# Mutating a nanobody against a MerR family regulator

The target is a MerR family transcriptional regulator.

Target sequence: MKKTTLRSDTVEALSLQDLCRFCHADETWVVDLVEHGVLEPVGSTSGNWRFVGTNIVRAKKARRLNRDLGINTAGVALVLALLEERDTIMRRLAQHEPV

Starting nanobody, numbered sequentially rather than by an antibody scheme: EVQLLESGGGLVQPGGSLRLSCAASGFPFLFRAMSWVRQAPGKGPEWVSGILGVLGSTYYADSVQGRFTISRDNSKNTLYLQMNSLRAEDTAVYYCARHGHNFSEFGSGSLLFRSRGQGTLVTVSS

Backbone model:
């Protein structure tokens, strides 16, 4: 199936400053997410980072987990990875269901 | 920063065994799903096997099921592929590849064109 990346990187690019406003968080918190691998922006330095696609969704989830449940950044990394792996397993189970 | 270094390839006779290793650095290995992808001369890339980062579930292409075993050692940031009962058709450059967060390319040879190492050559020949 040709997804062609659906041009997602052309639609929802946020700078570090924009993402901080979106999440009601400071730059230190976003930098911490990047350092823990929760977010993987495009760009070599924080001044030219761009956050696109799934990074924006992950940032929202991270903020909820941190703000509402008090989960630290390491725990956020674990929770998000686990949920995404659950989704992968569910997709593979659907592929193997009888026709 | 992300670095993947494959090793352990070589020349082996049909029916033989090899164990490939992939040393990973520059990212949190523990939570990251990983795969092996191979590319035979003159052919397109083929996904071989994958392993989830948190849950550890393992998956295999039909062509290698029952003969290859993927594993990881999180204390050493290393991914492995044990290859048994090797066939001439297994001759290829084998690449270690790191998945993105969305896993959309899990099970796809297109993973070769993303975050991967430089490869290690496996030649199965008598």
């Amino acid at each position: 199936m040709k997804k062609t990346t659906l041009r997602s990187d052309t639609v929802e690019a946020l700078s570090l400053q924009d993402l901080c406003r979106f999440c009601h968080a400071d730059e230190t918190w976003v930098v911490d997410l990047v350092e823990h691998g929760v977010l993987e922006p495009v760009g070599s330095t924080s001044g030219n980072w761009r956050f696109v696609g799934t990074n924006i969704v992950r940032a929202k989830k991270a903020r909820r987990l941190n703000r509402d449940l008090g989960i630290n950044t390491a725990g956020v990394a674990l929770v998000l990875a686990l949920l995404e792996e659950r989704d992968t397993i569910m997709r593979r189970l659907a592929q193997h269901e009888p026709v | 920063e992300v670095q993947l270094l494959e090793s352990g390839g070589g020349l082996v006779q049909p029916g033989g065994s090899l164990r490939l290793s992939c040393a990973a650095s520059g990212f949190p290995f523990l939570f990251r799903a990983m795969s092996w992808v191979r590319q035979a001369p003159g052919k397109g890339p083929e996904w071989v096997s994958g392993i989830l980062g948190v849950l550890g579930s393992t998956y295999y292409a039909d062509s290698v099921q029952g003969r290859f075993t993927i594993s990881r050692d999180n204390s050493k940031n290393t991914l492995y592929l044990q290859m048994n009962s090797l066939r001439a058709e297994d001759t290829a450059v084998y690449y270690c590849a790191r998945h993105g967060h969305n896993f959309s390319e899990f099970g796809s040879g297109s993973l070769l064109f993303r975050s991967r190492g430089q490869g290690t050559l496996v030649t199965v020949s008598s």

However plausible they look, all structures and binding effects here are computed, not measured.

## The CDR3 loop

The first design mutates binder asparagine 102 to glycine and phenylalanine 103 to serine. Asn102 only grazes target Thr54 and Arg91, while Phe103 rests against target Glu85 and Thr88. If both mutations are made, the nanobody is predicted to bind better, so this becomes the incumbent, the best design so far and the base for further mutations.

Gly102 brushes target Glu84, Ser103 has no steady partner, and target Ala81 passes from binder Val54 to Phe31. Smaller residues may let the loop settle more comfortably, though neither can be credited alone.

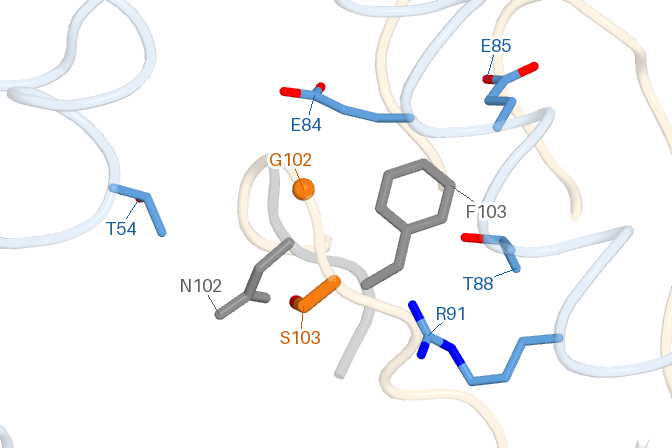
Asparagine 102 to glycine and phenylalanine 103 to serine, with old side chains gray, new ones orange, and target Thr54, Glu84, Glu85, Thr88 and Arg91 blue. Each close-up shows one of several predicted models, with close polar atoms joined by dashes; the description keeps to bonds found in a majority of the models.

Next comes glutamate 105 to aspartate, at a binder position with no lasting target contact. In the model, this variant engages the target about as strongly as the incumbent does. The shorter acid finds no partner either, and it is not kept.

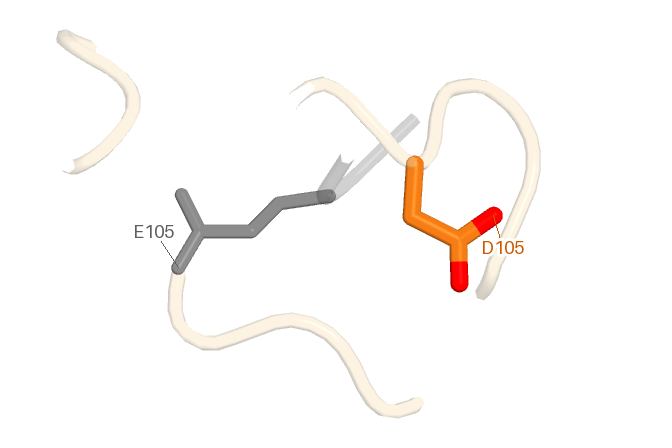
Glutamate 105 to aspartate, with no target residue near enough to draw.

## CDR2 and the helix around target Glu85

Leucine 52 to asparagine is paired with glycine 102 to tyrosine. Leu52 lies against target Glu85 and Ile89, and Gly102 skims target Glu84. With both in place, the binder is predicted to underperform the incumbent.

Asn52 loses target Ile89, Tyr102 reaches target Thr54 and Val57, and binder Gly56 and Ser57 replace Gly53 in backbone hydrogen bonding to target Glu85. Lost hydrophobic contact or added bulk could be responsible.

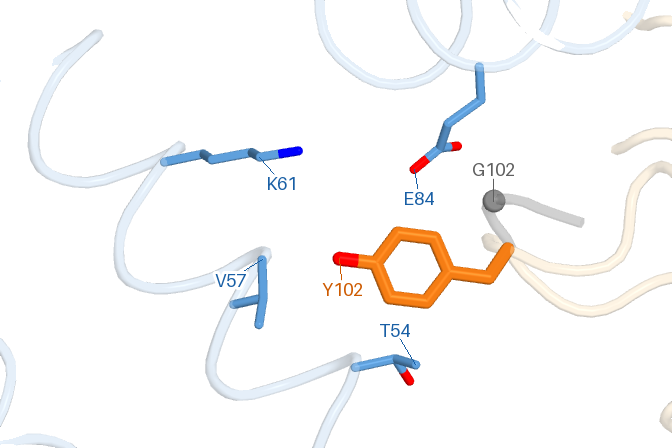
Glycine 102 to tyrosine, beside target Thr54, Val57, Lys61 and Glu84.

Another design combines valine 54 to glutamate with phenylalanine 113 to tryptophan. Val54 nestles against target Leu78, Leu82 and Glu85, bonding to the last through its backbone; Phe113 has no steady contact. The predicted result is a large setback. No reliable binding arrangement emerges, but an acid would plausibly sit badly among leucines and beside another acid.

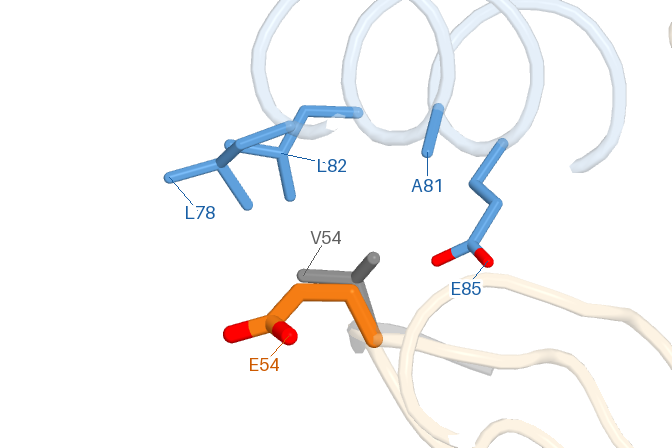
Valine 54 to glutamate, with target Leu78, Ala81, Leu82 and Glu85.

Leucine 52 to arginine changes only the side chain lying on target Glu85 and Ile89. If this mutation is made, the nanobody is expected to bind far worse. Arg52 gives up Ile89 and brings its positive charge close to target Arg92, while binder Tyr59 shifts from that arginine to target Val99. Repulsion probably compounds the lost packing.

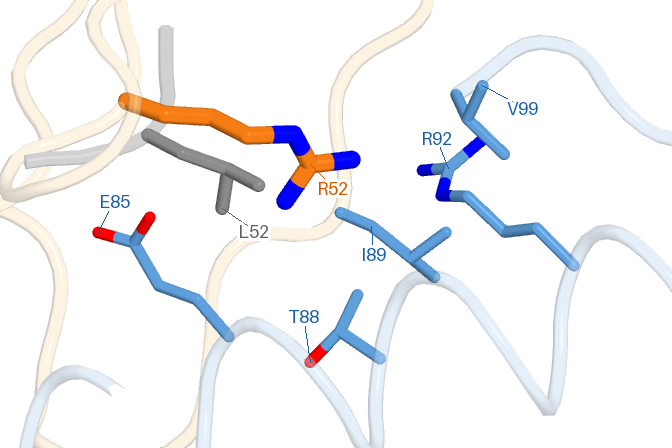
Leucine 52 to arginine, with target Glu85, Ile89, Arg92 and Val99.

## Contacts across the three loops

Phenylalanine 31 to tryptophan comes with glycine 102 to lysine. Phe31 covers target Ala77, Leu78 and Ala81, while Gly102 just reaches target Glu84. This variant is predicted to engage the target less strongly than the incumbent does. Trp31 loses target Ala81, and Lys102 meets target Thr54. Either larger residue may fit awkwardly.

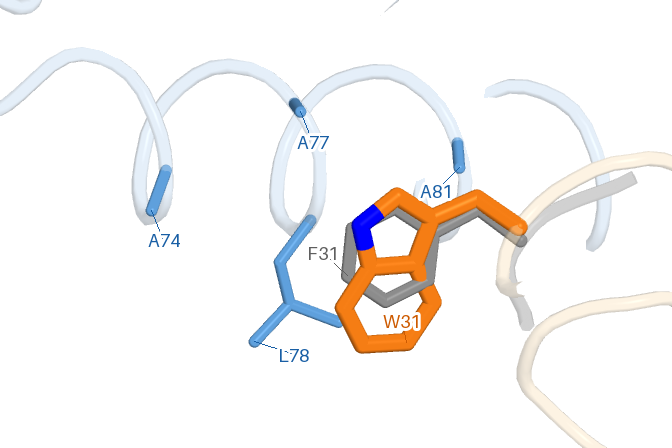
Phenylalanine 31 to tryptophan, beside target Ala77, Leu78 and Ala81.

Histidine 101 to glycine removes a side chain that leans on target Glu40 and Arg58 and hydrogen-bonds to Arg58 and the target's Gly37 backbone. With glycine in place, the modelled binder appears to underperform the incumbent. Gly101 makes a backbone hydrogen bond to target Glu40, and binder Arg32 now bonds to target Gly37, but these apparently cannot replace the ring's interactions.

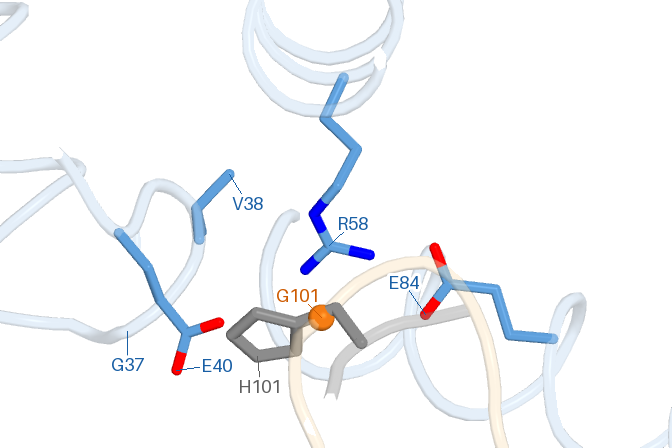
Histidine 101 to glycine, with target Gly37, Glu40 and Arg58.

Glycine 53 to lysine adds a side chain where the binder's backbone bonds to target Glu85. The computed verdict is a major setback. Lys53 touches target Ala81 and Glu85 and forms a salt bridge with Glu84, yet sits near the target's positive Arg58. Binder Val54 also loses target Leu78 and Glu85, suggesting that the bridge cannot pay for repulsion and a displaced neighbour.

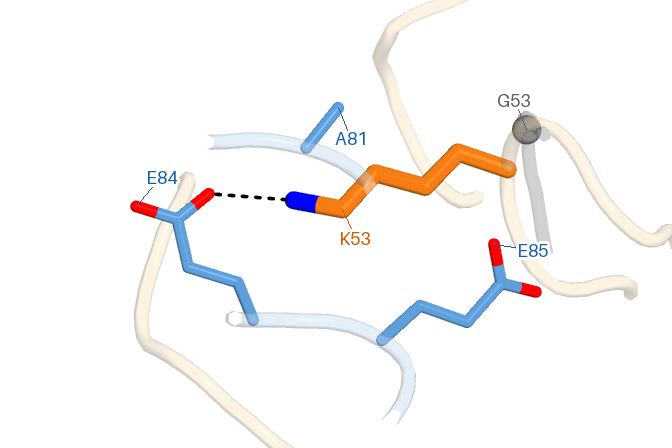
Glycine 53 to lysine, with target Ala81, Glu84 and Glu85.

Phenylalanine 31 to serine takes the ring away from target Ala77, Leu78 and Ala81. If it is made, the nanobody is predicted to bind about equally well, and the incumbent stays. Ser31 only brushes target Ala81 and Glu85, so the ring seems to contribute less than its contacts suggest.

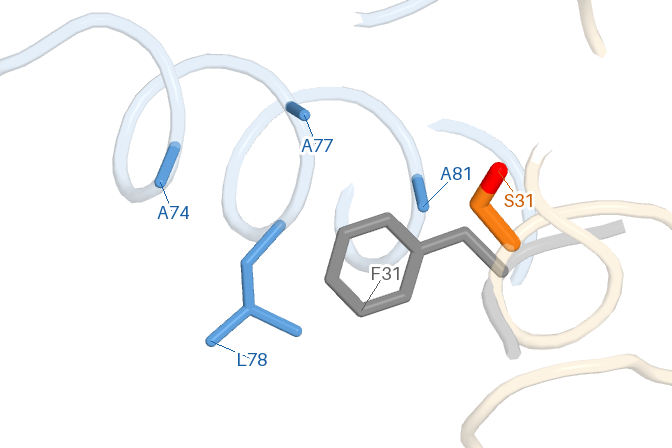
Phenylalanine 31 to serine, beside target Ala77, Leu78 and Ala81.

Next are leucine 52 to valine and phenylalanine 113 to histidine. Leu52 contacts target Glu85 and Ile89, whereas Phe113 has no regular partner. This variant engages the target less strongly than the incumbent in the prediction. His113 stays out of contact and Val52 loses target Ile89, making valine's shorter reach the likelier cause.

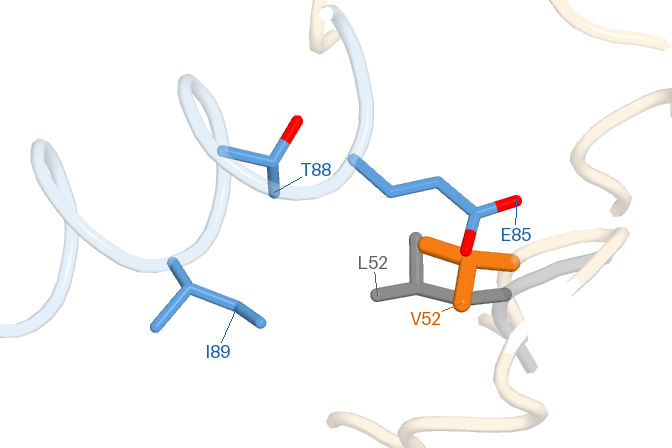
Leucine 52 to valine, with target Glu85, Thr88 and Ile89.

## CDR1, between the target's helix and loop

One design joins phenylalanine 31 to lysine with arginine 32 to phenylalanine. Phe31 sits on target Ala77, Leu78 and Ala81, and Arg32 forms a salt bridge with target Glu40. With both in place, the binder is expected to fall far behind the incumbent.

Lys31 retains only target Ala77, and Phe32 grazes target Gly37 and Glu40. A charge on a nonpolar patch, the lost bridge, or both could explain this.

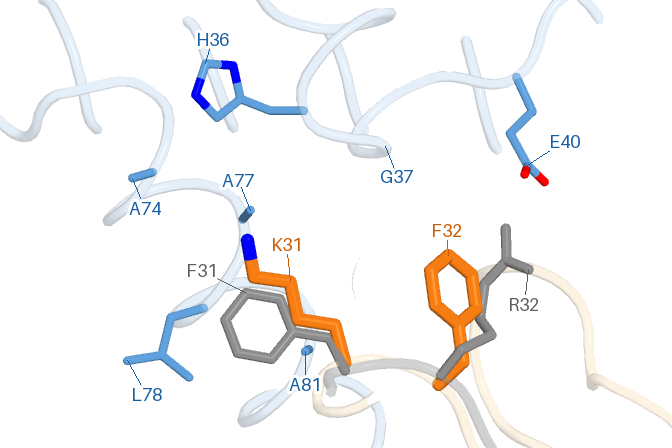
Phenylalanine 31 to lysine and arginine 32 to phenylalanine, with target Gly37, Glu40, Ala77, Leu78 and Ala81.

Phenylalanine 31 to isoleucine, facing that same patch, is combined with glutamate 105 to aspartate, where the old residue has no steady partner. The predicted result is an improvement, and both mutations enter the incumbent.

Ile31 rests on target Ala81, binder Leu55 gains target Ile89, and Asp105 remains unpaired. Since the aspartate alone is neutral, isoleucine probably drives the gain, perhaps because a compact hydrophobic group fits more easily than a ring.

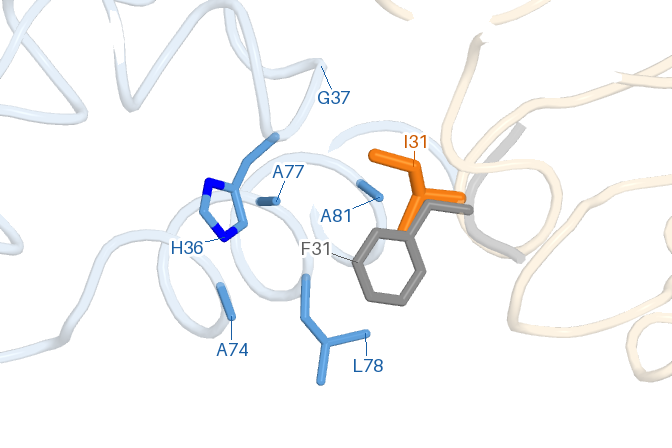
Phenylalanine 31 to isoleucine, with target Gly37, Ala77, Leu78 and Ala81.

Arginine 32 to phenylalanine now comes alone, removing that residue's salt bridge to target Glu40. This variant is predicted to engage the target more strongly than the incumbent does, and replaces it.

Phe32 lies against target Glu40, binder Ile31 adds target Gly37 and Ala77, and binder Ser103 meets target Asp87. Closer packing seems to outweigh the bridge, which points to Lys31 as the likely problem in the earlier pairing.

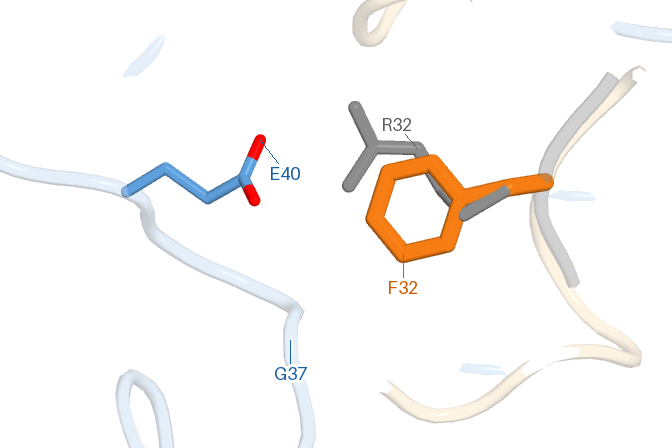
Arginine 32 to phenylalanine, beside target Gly37 and Glu40.

## CDR2 and CDR3 along the helix

Leucine 52 to valine is paired with aspartate 105 to threonine. In the current incumbent, Leu52 touches target Glu85, Thr88 and Ile89, and Asp105 has a salt bridge to target Arg91. If both mutations are made, predicted binding is far worse.

Val52 keeps only target Glu85, and Thr105 has no partner. Binder Ser103 also leaves target Asp87 and Thr88, and binder Pro28 leaves target Gly37. The drop exceeds that of the earlier Val52 design, so losing the bridge may add to the cost.

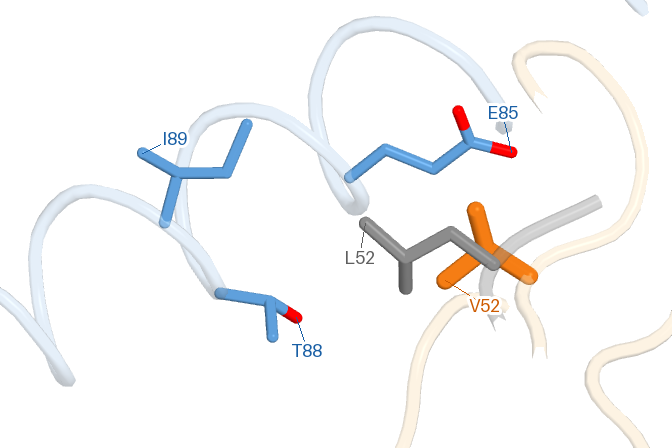
Leucine 52 to valine, beside target Glu85, Thr88 and Ile89.

Valine 54 to tyrosine and leucine 55 to asparagine alter neighbours that together cover target Leu78, Leu82 and Ile89, and both touch and hydrogen-bond to target Glu85. The prediction is a severe setback. The variant cannot be placed with confidence, so crowding by tyrosine and the loss of a hydrophobic leucine remain guesses.

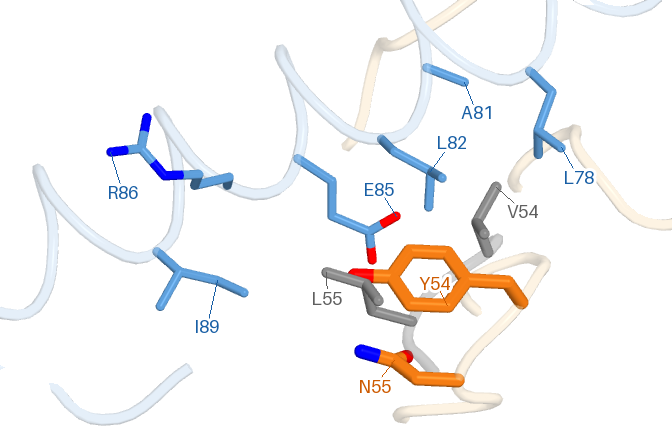
Valine 54 to tyrosine and leucine 55 to asparagine, with target Leu78, Leu82, Glu85 and Ile89.

Leucine 52 to arginine returns with leucine 112 to serine. Leu52 spans target Glu85, Thr88 and Ile89, while Leu112 makes no lasting contact. With these in place, the binder is predicted to trail the incumbent badly. There is no dependable structure to inspect, though the earlier Arg52 design suggests that arginine alone could account for it.

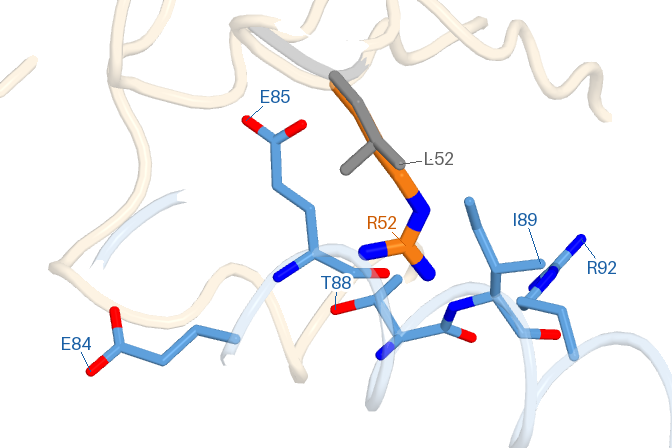
Leucine 52 to arginine, laid onto the incumbent's pose, with target Glu85, Thr88, Ile89 and Arg92.

## CDR3 and the target's arginines

Aspartate 105 to leucine accompanies arginine 114 to glutamine. Asp105 pairs with target Arg91, and Arg114 has no stable target contact. The modelled variant engages the target less strongly than the incumbent does.

Neither new residue finds a partner. Although binder Ser57 gains target Ile89, binder Gly102 and Ser103 let go of target Glu84, Asp87 and Thr88. The salt bridge may help hold this stretch against the helix.

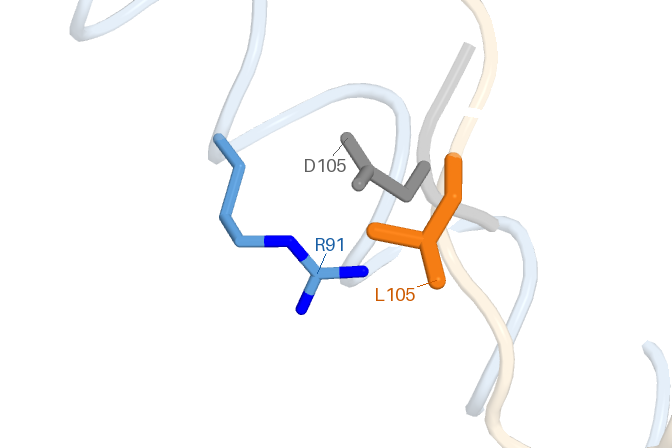
Aspartate 105 to leucine, beside target Arg91.

Histidine 101 to tyrosine enlarges the ring held among target Gly37, Glu40 and Arg58. If it is made, the nanobody is expected to bind far worse.

Tyr101 touches target Gly37, Val38, Arg58, Leu80 and Ala81, with hydrogen bonds to Arg58 and the Ala77 and Ala81 backbones. However, it leaves target Glu40, as does binder Phe32, and binder Pro28 and Ile31 lose target Gly37. The larger ring seems to win its contacts at CDR1's expense.

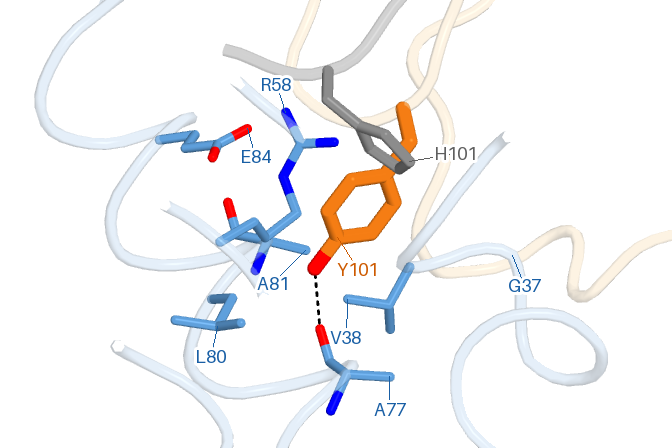
Histidine 101 to tyrosine, with target Gly37, Val38, Arg58, Ala77, Leu80 and Ala81.

## The whole interface

The best design carries phenylalanine 31 to isoleucine, arginine 32 to phenylalanine, asparagine 102 to glycine, phenylalanine 103 to serine and glutamate 105 to aspartate. It is predicted to bind far better than the start, with a confidently modelled interface.

Final sequence: EVQLLESGGGLVQPGGSLRLSCAASGFPFLIFAMSWVRQAPGKGPEWVSGILGVLGSTYYADSVQGRFTISRDNSKNTLYLQMNSLRAEDTAVYYCARHGHGSSDFGSGSLLFRSRGQGTLVTVSS

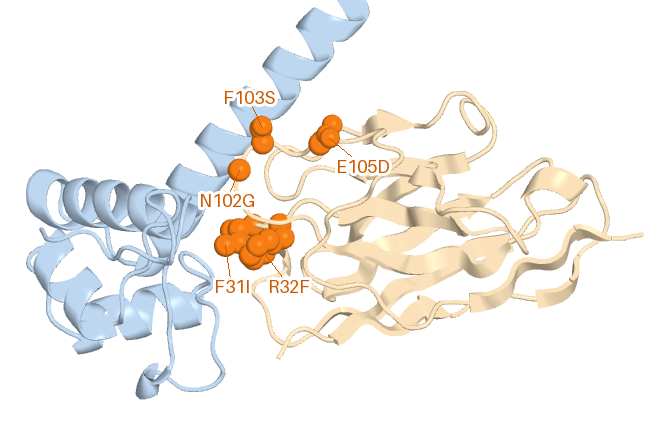
The final complex, with the target pale blue, the binder pale orange and side chains that differ from the start as orange spheres.

In CDR2, the predictions favor aliphatic Leu52, Val54 and Leu55 against target Leu78, Leu82 and Ile89, with glycine at 53 and backbone hydrogen bonds to target Glu85. In CDR1, they favor compact, hydrophobic Ile31 together with aromatic Phe32. That ring rests on target Glu40, which keeps a salt bridge to binder Arg98.

In CDR3, they favor histidine at 101 for its hydrogen bonds to target Gly37 and Arg58, a small pair at 102 and 103, and aspartate at 105 facing target Arg91.

They weigh against charges at binder positions 52 to 54, a shorter side chain at 52, and probably lysine at 31 or bulk at 102, though several of these appear only in paired mutations. They also discourage side chains that gain contacts of their own while dislodging their neighbours'.